Mutating a minibinder against mitochondrial fission process protein 1

The target was mitochondrial fission process protein 1 from Stentor coeruleus, and the starting design was a 65-residue helical minibinder. All structures and binding effects described here were computed, not measured.

Target sequence: MSKDKLKISDLPPLEEIMQRQLKRQVALAQNEPDPAEVVKGRMSMVFSFLFQNFNLMEKKDKYLMKSTARQVAQYGFLSIISPIYLNIKLGKIAFGRIFDLPKSWRFGIRTTIYAVPLLLHWKYTSDVYNHITYYLADKYMERVQLFMKFNDPKIMNPYIEIEENEENEDSDAL

Starting design: LRRRLQAAFQRAMYLISKIIERFQRRLAEADDDDDDERRRRLRFIISILQYIYKFLFFLYFYIFN

Here is the predicted structure of the unmutated complex.
Amino acid sequence: MSKDKLKISDLPPLEEIMQRQLKRQVALAQNEPDPAEVVKGRMSMVFSFLFQNFNLMEKKDKYLMKSTARQVAQYGFLSIISPIYLNIKLGKIAFGRIFDLPKSWRFGIRTTIYAVPLLLHWKYTSDVYNHITYYLADKYMERVQLFMKFNDPKIMNPYIEIEENEENEDSDAL
Amino acid sequence: LRRRLQAAFQRAMYLISKIIERFQRRLAEADDDDDDERRRRLRFIISILQYIYKFLFFLYFYIFN
Repeated sequence: MSKDKLKISDLPPLEEIMQRQLKRQVALAQNEPDPAEVVKGRMSMVFSFLFQNFNLMEKKDKYLMKSTARQVAQYGFLSIISPIYLNIKLGKIAFGRIFDLPKSWRFGIRTTIYAVPLLLHWKYTSDVYNHITYYLADKYMERVQLFMKFNDPKIMNPYIEIEENEENEDSDAL
Repeated sequence: LRRRLQAAFQRAMYLISKIIERFQRRLAEADDDDDDERRRRLRFIISILQYIYKFLFFLYFYIFN
């Protein structure tokens, strides 16, 4: 069993992450007019750094990003192809006069077939993006600050040596 | 070719993020307007651009990592 296979479902709820960050921000600066905006801005900056320095992250977090990206891309592909296929099939049915409907109803049905998969993919992609970005930003916030000061990869990933030893052990077993 | 595609993706994501900022600025300026329809249009446009950015972000990781 691989302990390195982290999934979105294994993450803390997004609400819990944001509440922890909001409490921390209020404790630091009690008179801020909008502490949630400050928190979101800081987390966005931390995630931008992680995006540019993806290789510095833990193996689990790299896997999480890659597997999530694959799922979003695959669902995106399906959300485009499925409506095209259904529209072709409905066109054949309409020639058989199964749908003797007004023009506005036929337009509405076609629009729905194209819109629903895209709306579902929109919701999925947005929910997953927000969850993973805030999780990683929260996890790495202090690490990024220290890394900018000391430039030591062990700050970003304390498990580098353990991860390297696991790779070497797998190689040596051959 | 791989580097050119990777740079093109990063440039596209950067441009979309800048366009989002521009529209968010317009939305903040429109807060003083009495035109709710303009604010709704701006929010909808921003939402679409954010979706495109998020999808490109995940496509980038899927293709290049």

The binder laid its second helix across a helical, largely hydrophobic face of the target. Binder Ser47 and Ile48 rested on target Trp122, binder Tyr51 hydrogen-bonded to target His121, and binder Phe55 and Phe58 met the surface around target Val72. Further along, binder Phe57, Tyr60 and Phe61 gathered around target Phe51. Each trial mutated the binder and was compared with the template, the best design up to that point.

Trial 1. Tyr51Asp, Lys54Tyr and Tyr62Gln were predicted to weaken binding severely. Binder Tyr51 had lain against target His121, Trp122 and Thr125, Lys54 against target Ser126 and Tyr129, and Tyr62 against target Ala69, Arg70 and Ala73. The variant could not be placed reliably. Putting a short, charged aspartate where a ring had packed was a plausible cause, but not an isolated one.

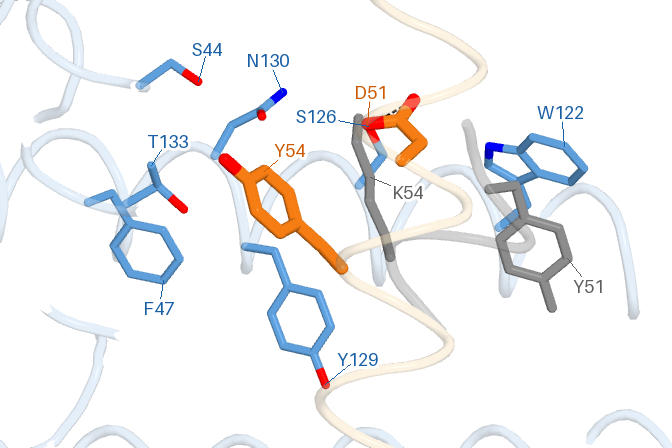
Lys54Tyr and Tyr51Asp near target Trp122, Ser126 and Tyr129, with old side chains gray, new ones orange and target residues blue. The close-ups each come from a single predicted structure, whose polar contacts are dashed; the text goes by what most predictions agree on, which may be fewer bonds.

Trial 2. According to the model, Gln50Glu, Tyr53Leu and Asn65Gln likely had no effect on binding. Binder position 50 made no lasting contact either way, and position 53 gave up only a glancing touch on target Tyr129. In the binder's terminal loop, glutamine brushed target Phe54 and Lys66 just as asparagine had.

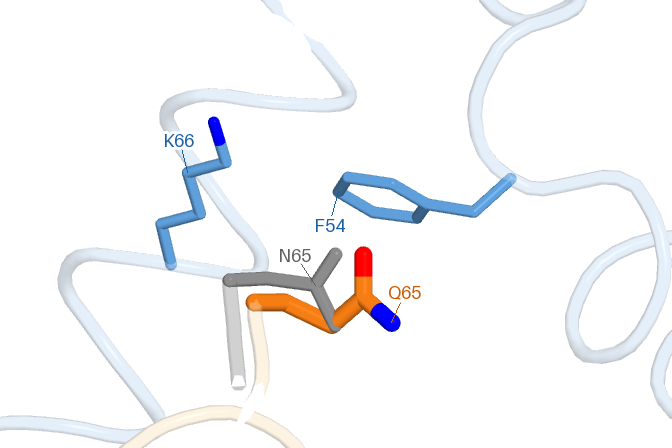
Asn65Gln beside target Phe54 and Lys66.

Trial 3. With Ile48Phe, Phe61Ile and Tyr62Ala, interaction with the target was expected to be favoured, and this variant became the template. Binder Phe48 kept the contact with target Trp122, which binder Phe44 now joined as Ser47 withdrew. Binder Ile61 retained target Phe51, Phe54 and Met65 and added Ala69, while Ala62 held target Ala69 and Arg70 but lost Ala73. Binder Tyr51 also reached target Leu118. More aromatic packing at one end and less bulk at the other may have seated the helix better, though no single mutation could be credited.

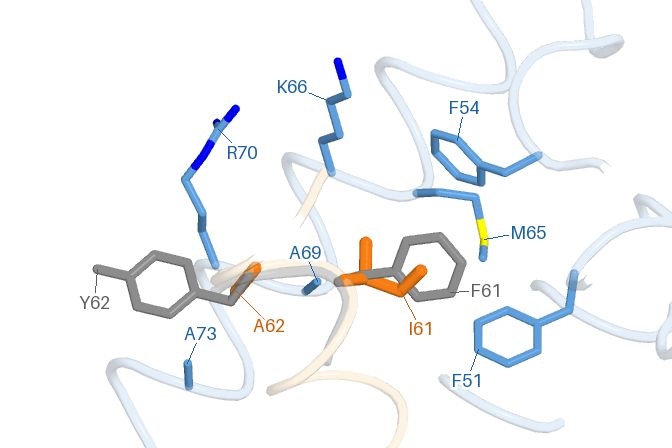
Phe61Ile and Tyr62Ala with target Phe51, Phe54, Met65, Ala69 and Arg70.

Trial 4. Making Phe55His and Ile61Met would probably have compromised binding badly. Binder Phe55 had covered target Val72, Gly76 and His121, and Ile61 had sat by target Phe51 and Met65. No dependable bound structure emerged. Glycine leaves room for a nonpolar ring, which polar histidine may have filled poorly, but the flexible methionine could also have been responsible.

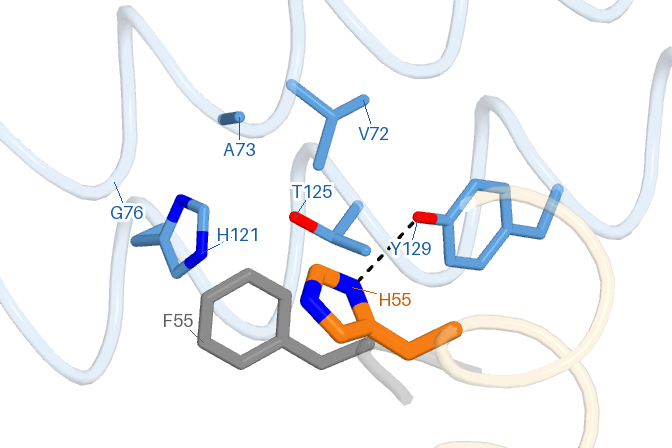
Phe55His near target Val72, Gly76 and His121.

Trial 5. Introduced into the template, Phe57Met and Phe58Leu produced no net change in predicted binding. Binder Met57 kept target Phe47, Phe51 and Tyr129 but lost Met65. Binder Leu58 kept target Ala69, Val72 and Tyr129 while releasing Thr68, Thr125 and Val128, and Ile61 picked up target Lys66. Smaller hydrophobic side chains apparently preserved the packing that mattered.

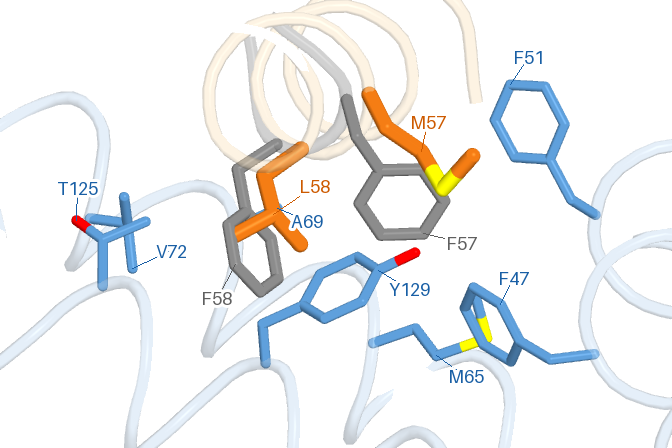
Phe58Leu and Phe57Met among target Phe47, Phe51, Val72 and Tyr129.

Trial 6. The variant with Lys54Arg and Asn65Leu was likely on par with the template. Arginine, long and positive like lysine, leaned on target Tyr129 in the same way. Binder Leu65 preserved both the packing on target Phe54 and a hydrogen bond to target Lys66. That bond used the binder's backbone, so it needed no particular side chain. Binder Ile61 again reached target Lys66.

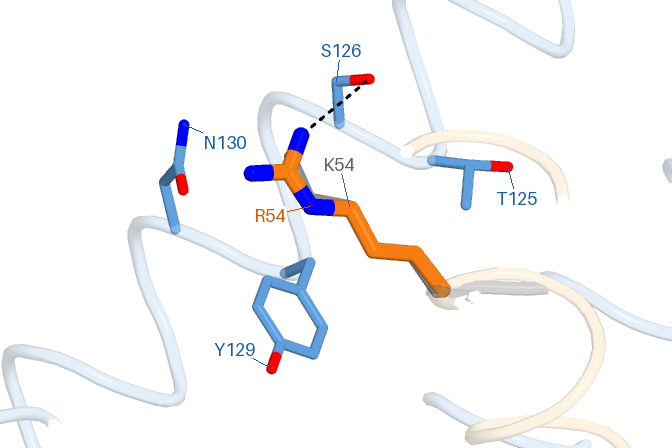
Lys54Arg beside target Ser126 and Tyr129.

Trial 7. Phe44Trp and Phe57Met had no appreciable effect on computed binding. The larger ring at binder position 44 lay on target Trp122 without finding another partner. Binder Met57 again let go of target Met65, and Phe58 lost target Val128. Together with trial 5, this suggested that position 57 did not need a ring.

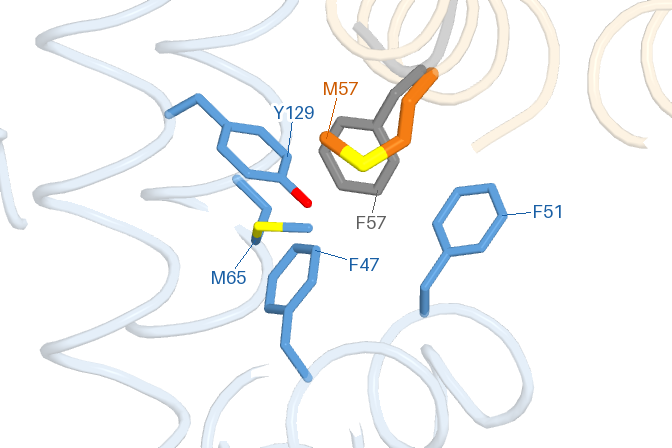
Phe57Met with target Phe47, Phe51, Met65 and Tyr129.

Trial 8. From what the model indicated, Phe48Met, Tyr51Ile and Lys54Tyr likely diminished binding greatly. These binder positions had rested on target Trp122, the patch around His121, and Tyr129, respectively, and the variant had no trustworthy placement. Isoleucine is hydrophobic but offers neither tyrosine's reach nor its hydrogen bond. However, this trial shared both the loss of Tyr51 and the Lys54Tyr mutation with trial 1, so either could have explained the result.

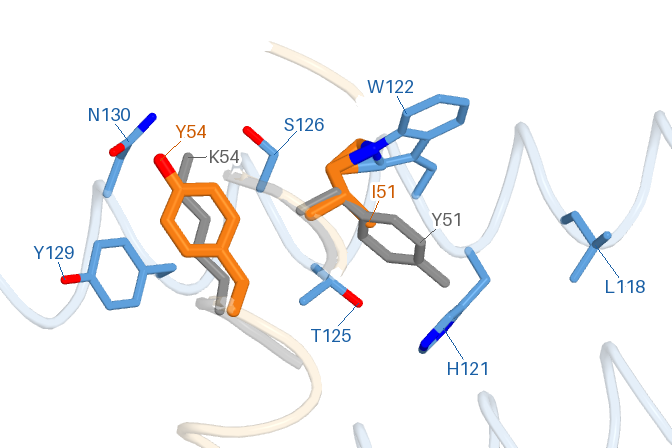
Lys54Tyr and Tyr51Ile near target His121, Trp122 and Tyr129.

Trial 9. Under Phe57Gln and Asn65Gln, the modelled interaction was favoured, and both mutations entered the template. Binder Gln57 gave up target Phe47 and Met65, still packed on Phe51 and Tyr129, and formed a hydrogen bond to Tyr129. Binder Gln65 kept asparagine's contacts, Ile61 gained target Lys66, and Phe58 lost target Val128. An amide can pair with a tyrosine hydroxyl as phenylalanine cannot, which made the new bond an attractive explanation, although Phe57Gln was never tried alone.

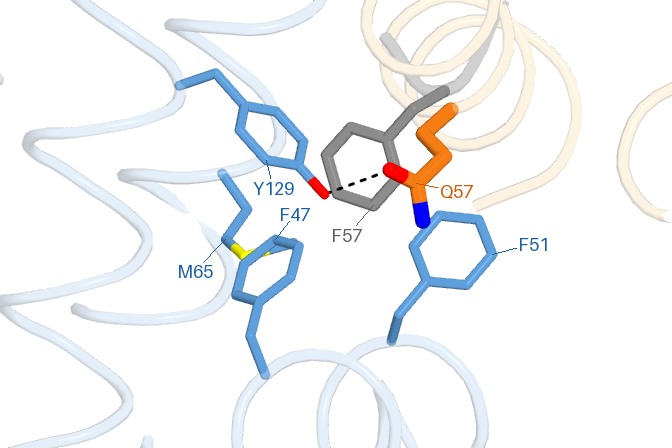
Phe57Gln with target Phe47, Phe51, Met65 and Tyr129.

Trial 10. Phe48Ala, Tyr51Trp and Tyr60Ile would probably have impaired binding substantially. Binder Ala48 scarcely reached target Trp122. Binder Trp51 still lay on target His121, Trp122 and Thr125, but lost Leu118 and the hydrogen bond to His121. Binder Ile60 stayed on target Phe51, while Phe58 lost target Thr68. The damage seemed concentrated around target His121 and Trp122, where a large ring at binder position 51 was not enough.

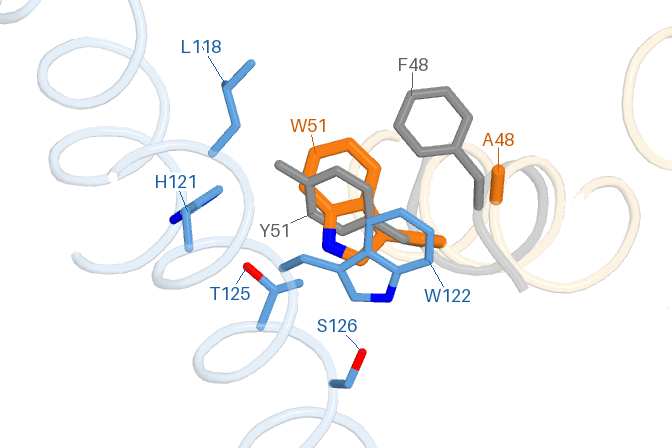
Tyr51Trp and Phe48Ala near target Leu118, His121 and Trp122.

Trial 11. Placed in the template, Tyr53Leu and Lys54His brought no net change in expected binding. Binder position 53 had no persistent partner before or after. Binder His54 took over lysine's contact with target Tyr129, although Gln57 no longer packed against that ring. Since histidine is mostly neutral, a positive charge at position 54 appeared dispensable.

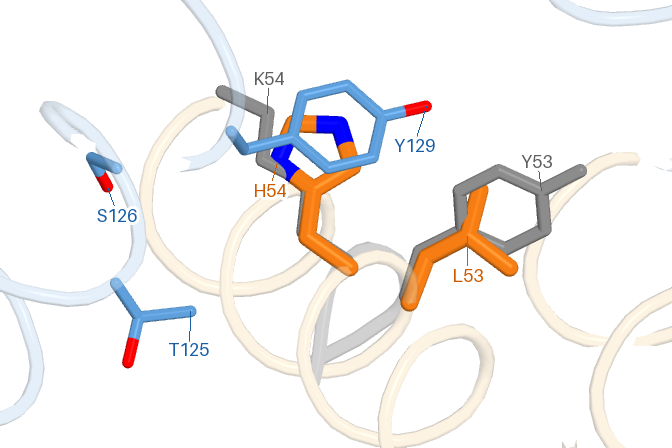
Lys54His and Tyr53Leu near target Ser126 and Tyr129.

Trial 12. With Phe48Trp, Phe58Trp and Gln65Leu, the binder was likely far looser than the template, and its position on the target was uncertain. Binder Phe48 had lain on target Trp122, and Phe58 had been enclosed by target Thr68, Ala69, Val72, Thr125 and Tyr129. Leucine at position 65 had been tolerated in trial 6, so suspicion fell on the tryptophans, particularly on crowding at the enclosed position 58.

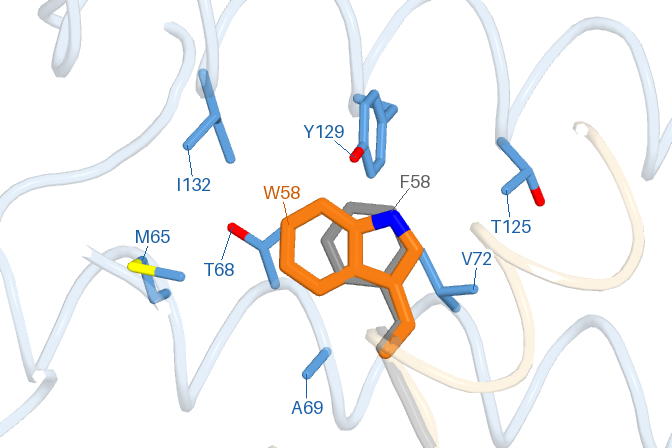
Phe58Trp among target Thr68, Ala69, Val72, Thr125 and Tyr129.

Trial 13. Tyr51Gln, Ile61Phe and Ala62Ser sharply weakened predicted binding, leaving no credible complex to inspect. Binder Ile61 and Ala62 had both touched target Ala69. Phenylalanine at position 61 had been accommodated in the starting design, and serine was a small, polar change. The likelier cause was binder Gln51, which could form hydrogen bonds but lacked a ring to spread over target Leu118, His121 and Trp122.

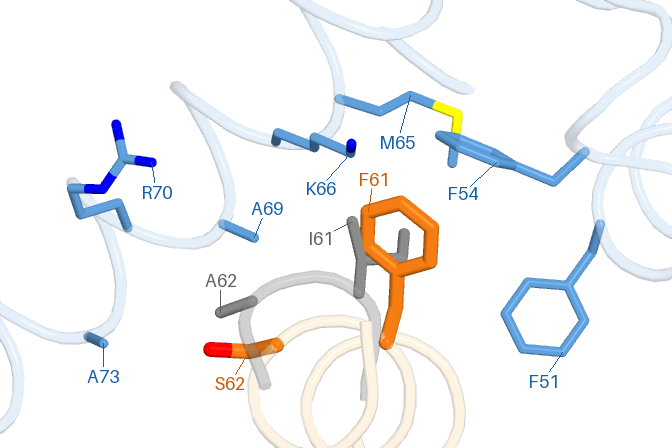
Ile61Phe and Ala62Ser near target Phe51, Met65, Ala69 and Arg70.

Trial 14. By the model's account, Phe58Thr, Tyr60Leu and Gln65Tyr likely diminished binding. Binder Thr58 held only target Ala69 and Val72, losing Thr68, Thr125 and Tyr129. Binder Leu60 remained on target Phe51. Binder Tyr65 kept target Phe54 and traded the bond to Lys66 for packing and a hydrogen bond to the backbone at target Phe51, while binder Lys54 bonded to target Asn130. The new bonds did not compensate, perhaps because small, polar threonine underfilled a site where leucine had sufficed.

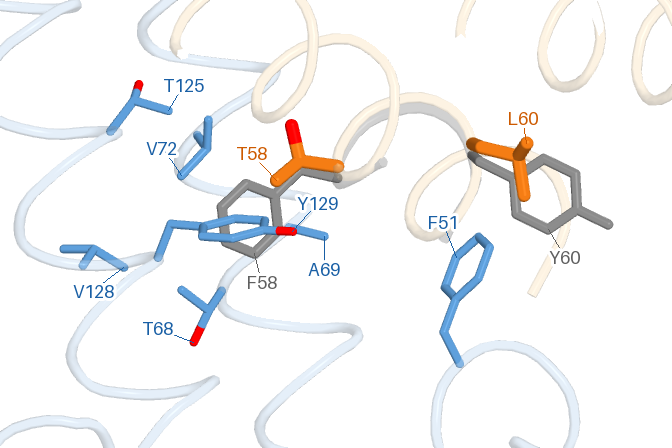
Phe58Thr and Tyr60Leu with target Phe51, Ala69, Val72 and Tyr129.

Trial 15. Under Arg4Ala, Phe23Tyr and Lys54His, the predicted interaction was essentially unaffected. Positions 4 and 23, on the binder's first helix, had no sustained contact with the target in either form. As in trial 11, binder His54 rested on target Tyr129 and Gln57 lost its packing there.

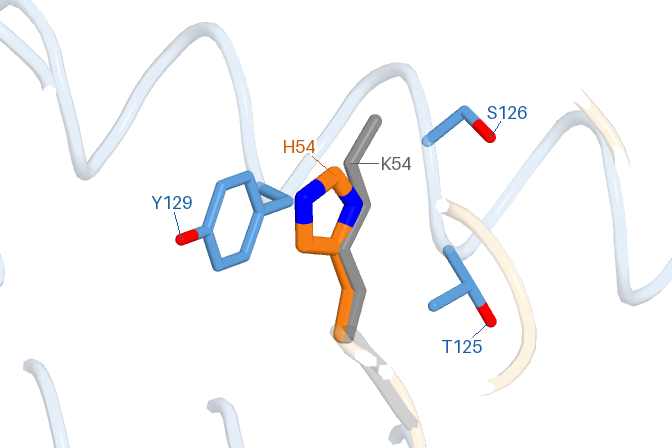
Lys54His beside target Thr125, Ser126 and Tyr129.

Trial 16. Making Leu15Ile and Arg38Glu would probably have left binding untouched. Binder position 15, on the first helix, and position 38, early in the second, did not engage the target before or after. Even a charge reversal passed unnoticed, presumably because it lay outside the interface.

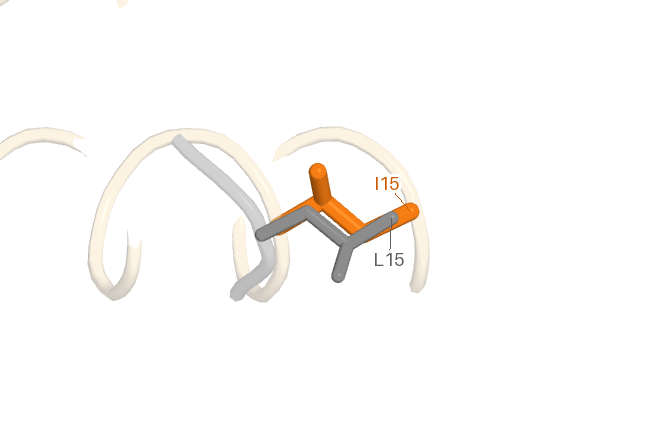
Leu15Ile, with no target residue close enough to be drawn.

Trial 17. Added to the template, Lys54His and Leu59Thr produced no net change in modelled binding. Binder His54 stayed on target Tyr129, but the shorter Thr59 only grazed target Ala73, where leucine had packed. Binder Phe58 lost target Thr68, and Gln57 lost both its packing and its hydrogen bond to target Tyr129. The contacts did not explain why this cost so little, and it cautioned against crediting that bond alone for trial 9.

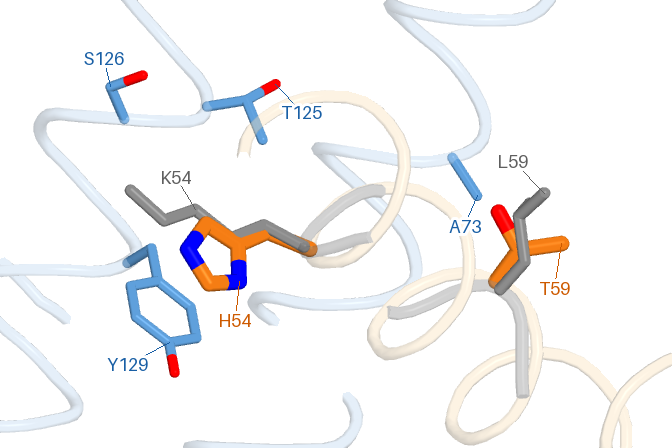
Lys54His and Leu59Thr near target Ala73 and Tyr129.

Trial 18. The variant with Arg11Glu, Arg26Lys and Ser47Gly likely bound about as well as the template. Binder positions 11 and 26, on the first helix, remained without stable target contacts. Binder Gly47 skimmed target Trp122 as serine had, so there was apparently little to lose.

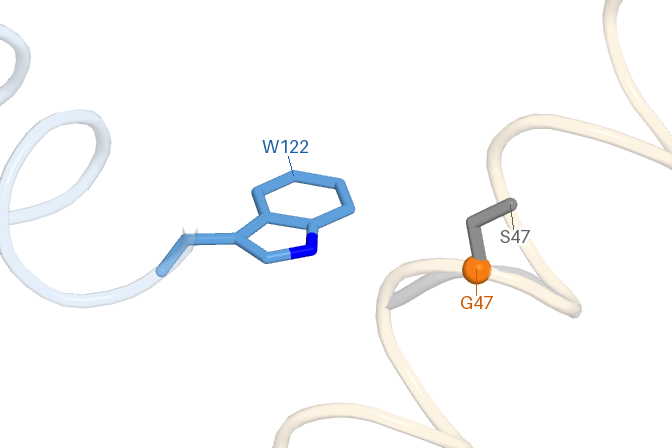
Ser47Gly beside target Trp122.

The best design overall came from trial 9 and carried Ile48Phe, Phe57Gln, Phe61Ile, Tyr62Ala and Asn65Gln. It was predicted to bind better than the starting design, with a confidently modelled interface.

Final design: LRRRLQAAFQRAMYLISKIIERFQRRLAEADDDDDDERRRRLRFIISFLQYIYKFLQFLYIAIFQ

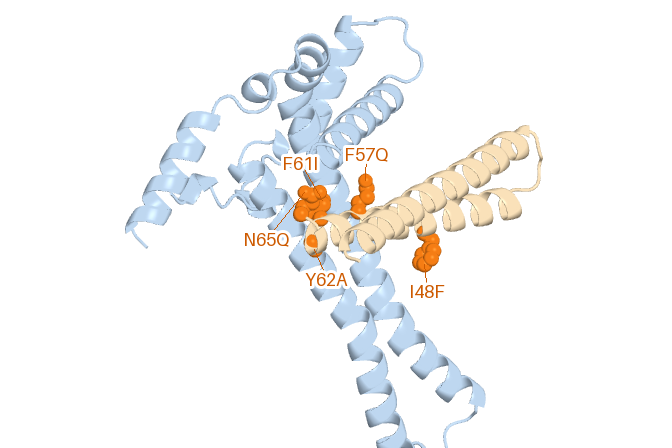
The whole final complex, with the target pale blue, the binder pale orange and side chains that differ from the start as orange spheres.

The predictions favoured an interface carried by the binder's second helix, with the first contributing only Met13 against target Phe51. At one end, they favoured aromatic rings at binder positions 44 and 48 against target Trp122, and tyrosine at 51, which both packed and hydrogen-bonded to target His121. In the middle, they favoured phenylalanine at 55 over target Val72 and Gly76, and phenylalanine or leucine at 58. Toward the other end, the preferred combination was glutamine at 57 beside target Tyr129, isoleucine at 61 by target Phe51 and Met65, and a small alanine at 62. Binder position 54 accepted lysine, arginine or histidine, and position 65 reached target Lys66 through its backbone.

The predictions argued against replacing binder Tyr51, stripping the ring from position 48, or placing tyrosine at 54, histidine at 55, or tryptophan or threonine at 58. Each warning came from mutations made in combination, but together they pointed to a target that favoured well-fitted hydrophobic side chains over sheer bulk, with polar groups placed where they could find a partner.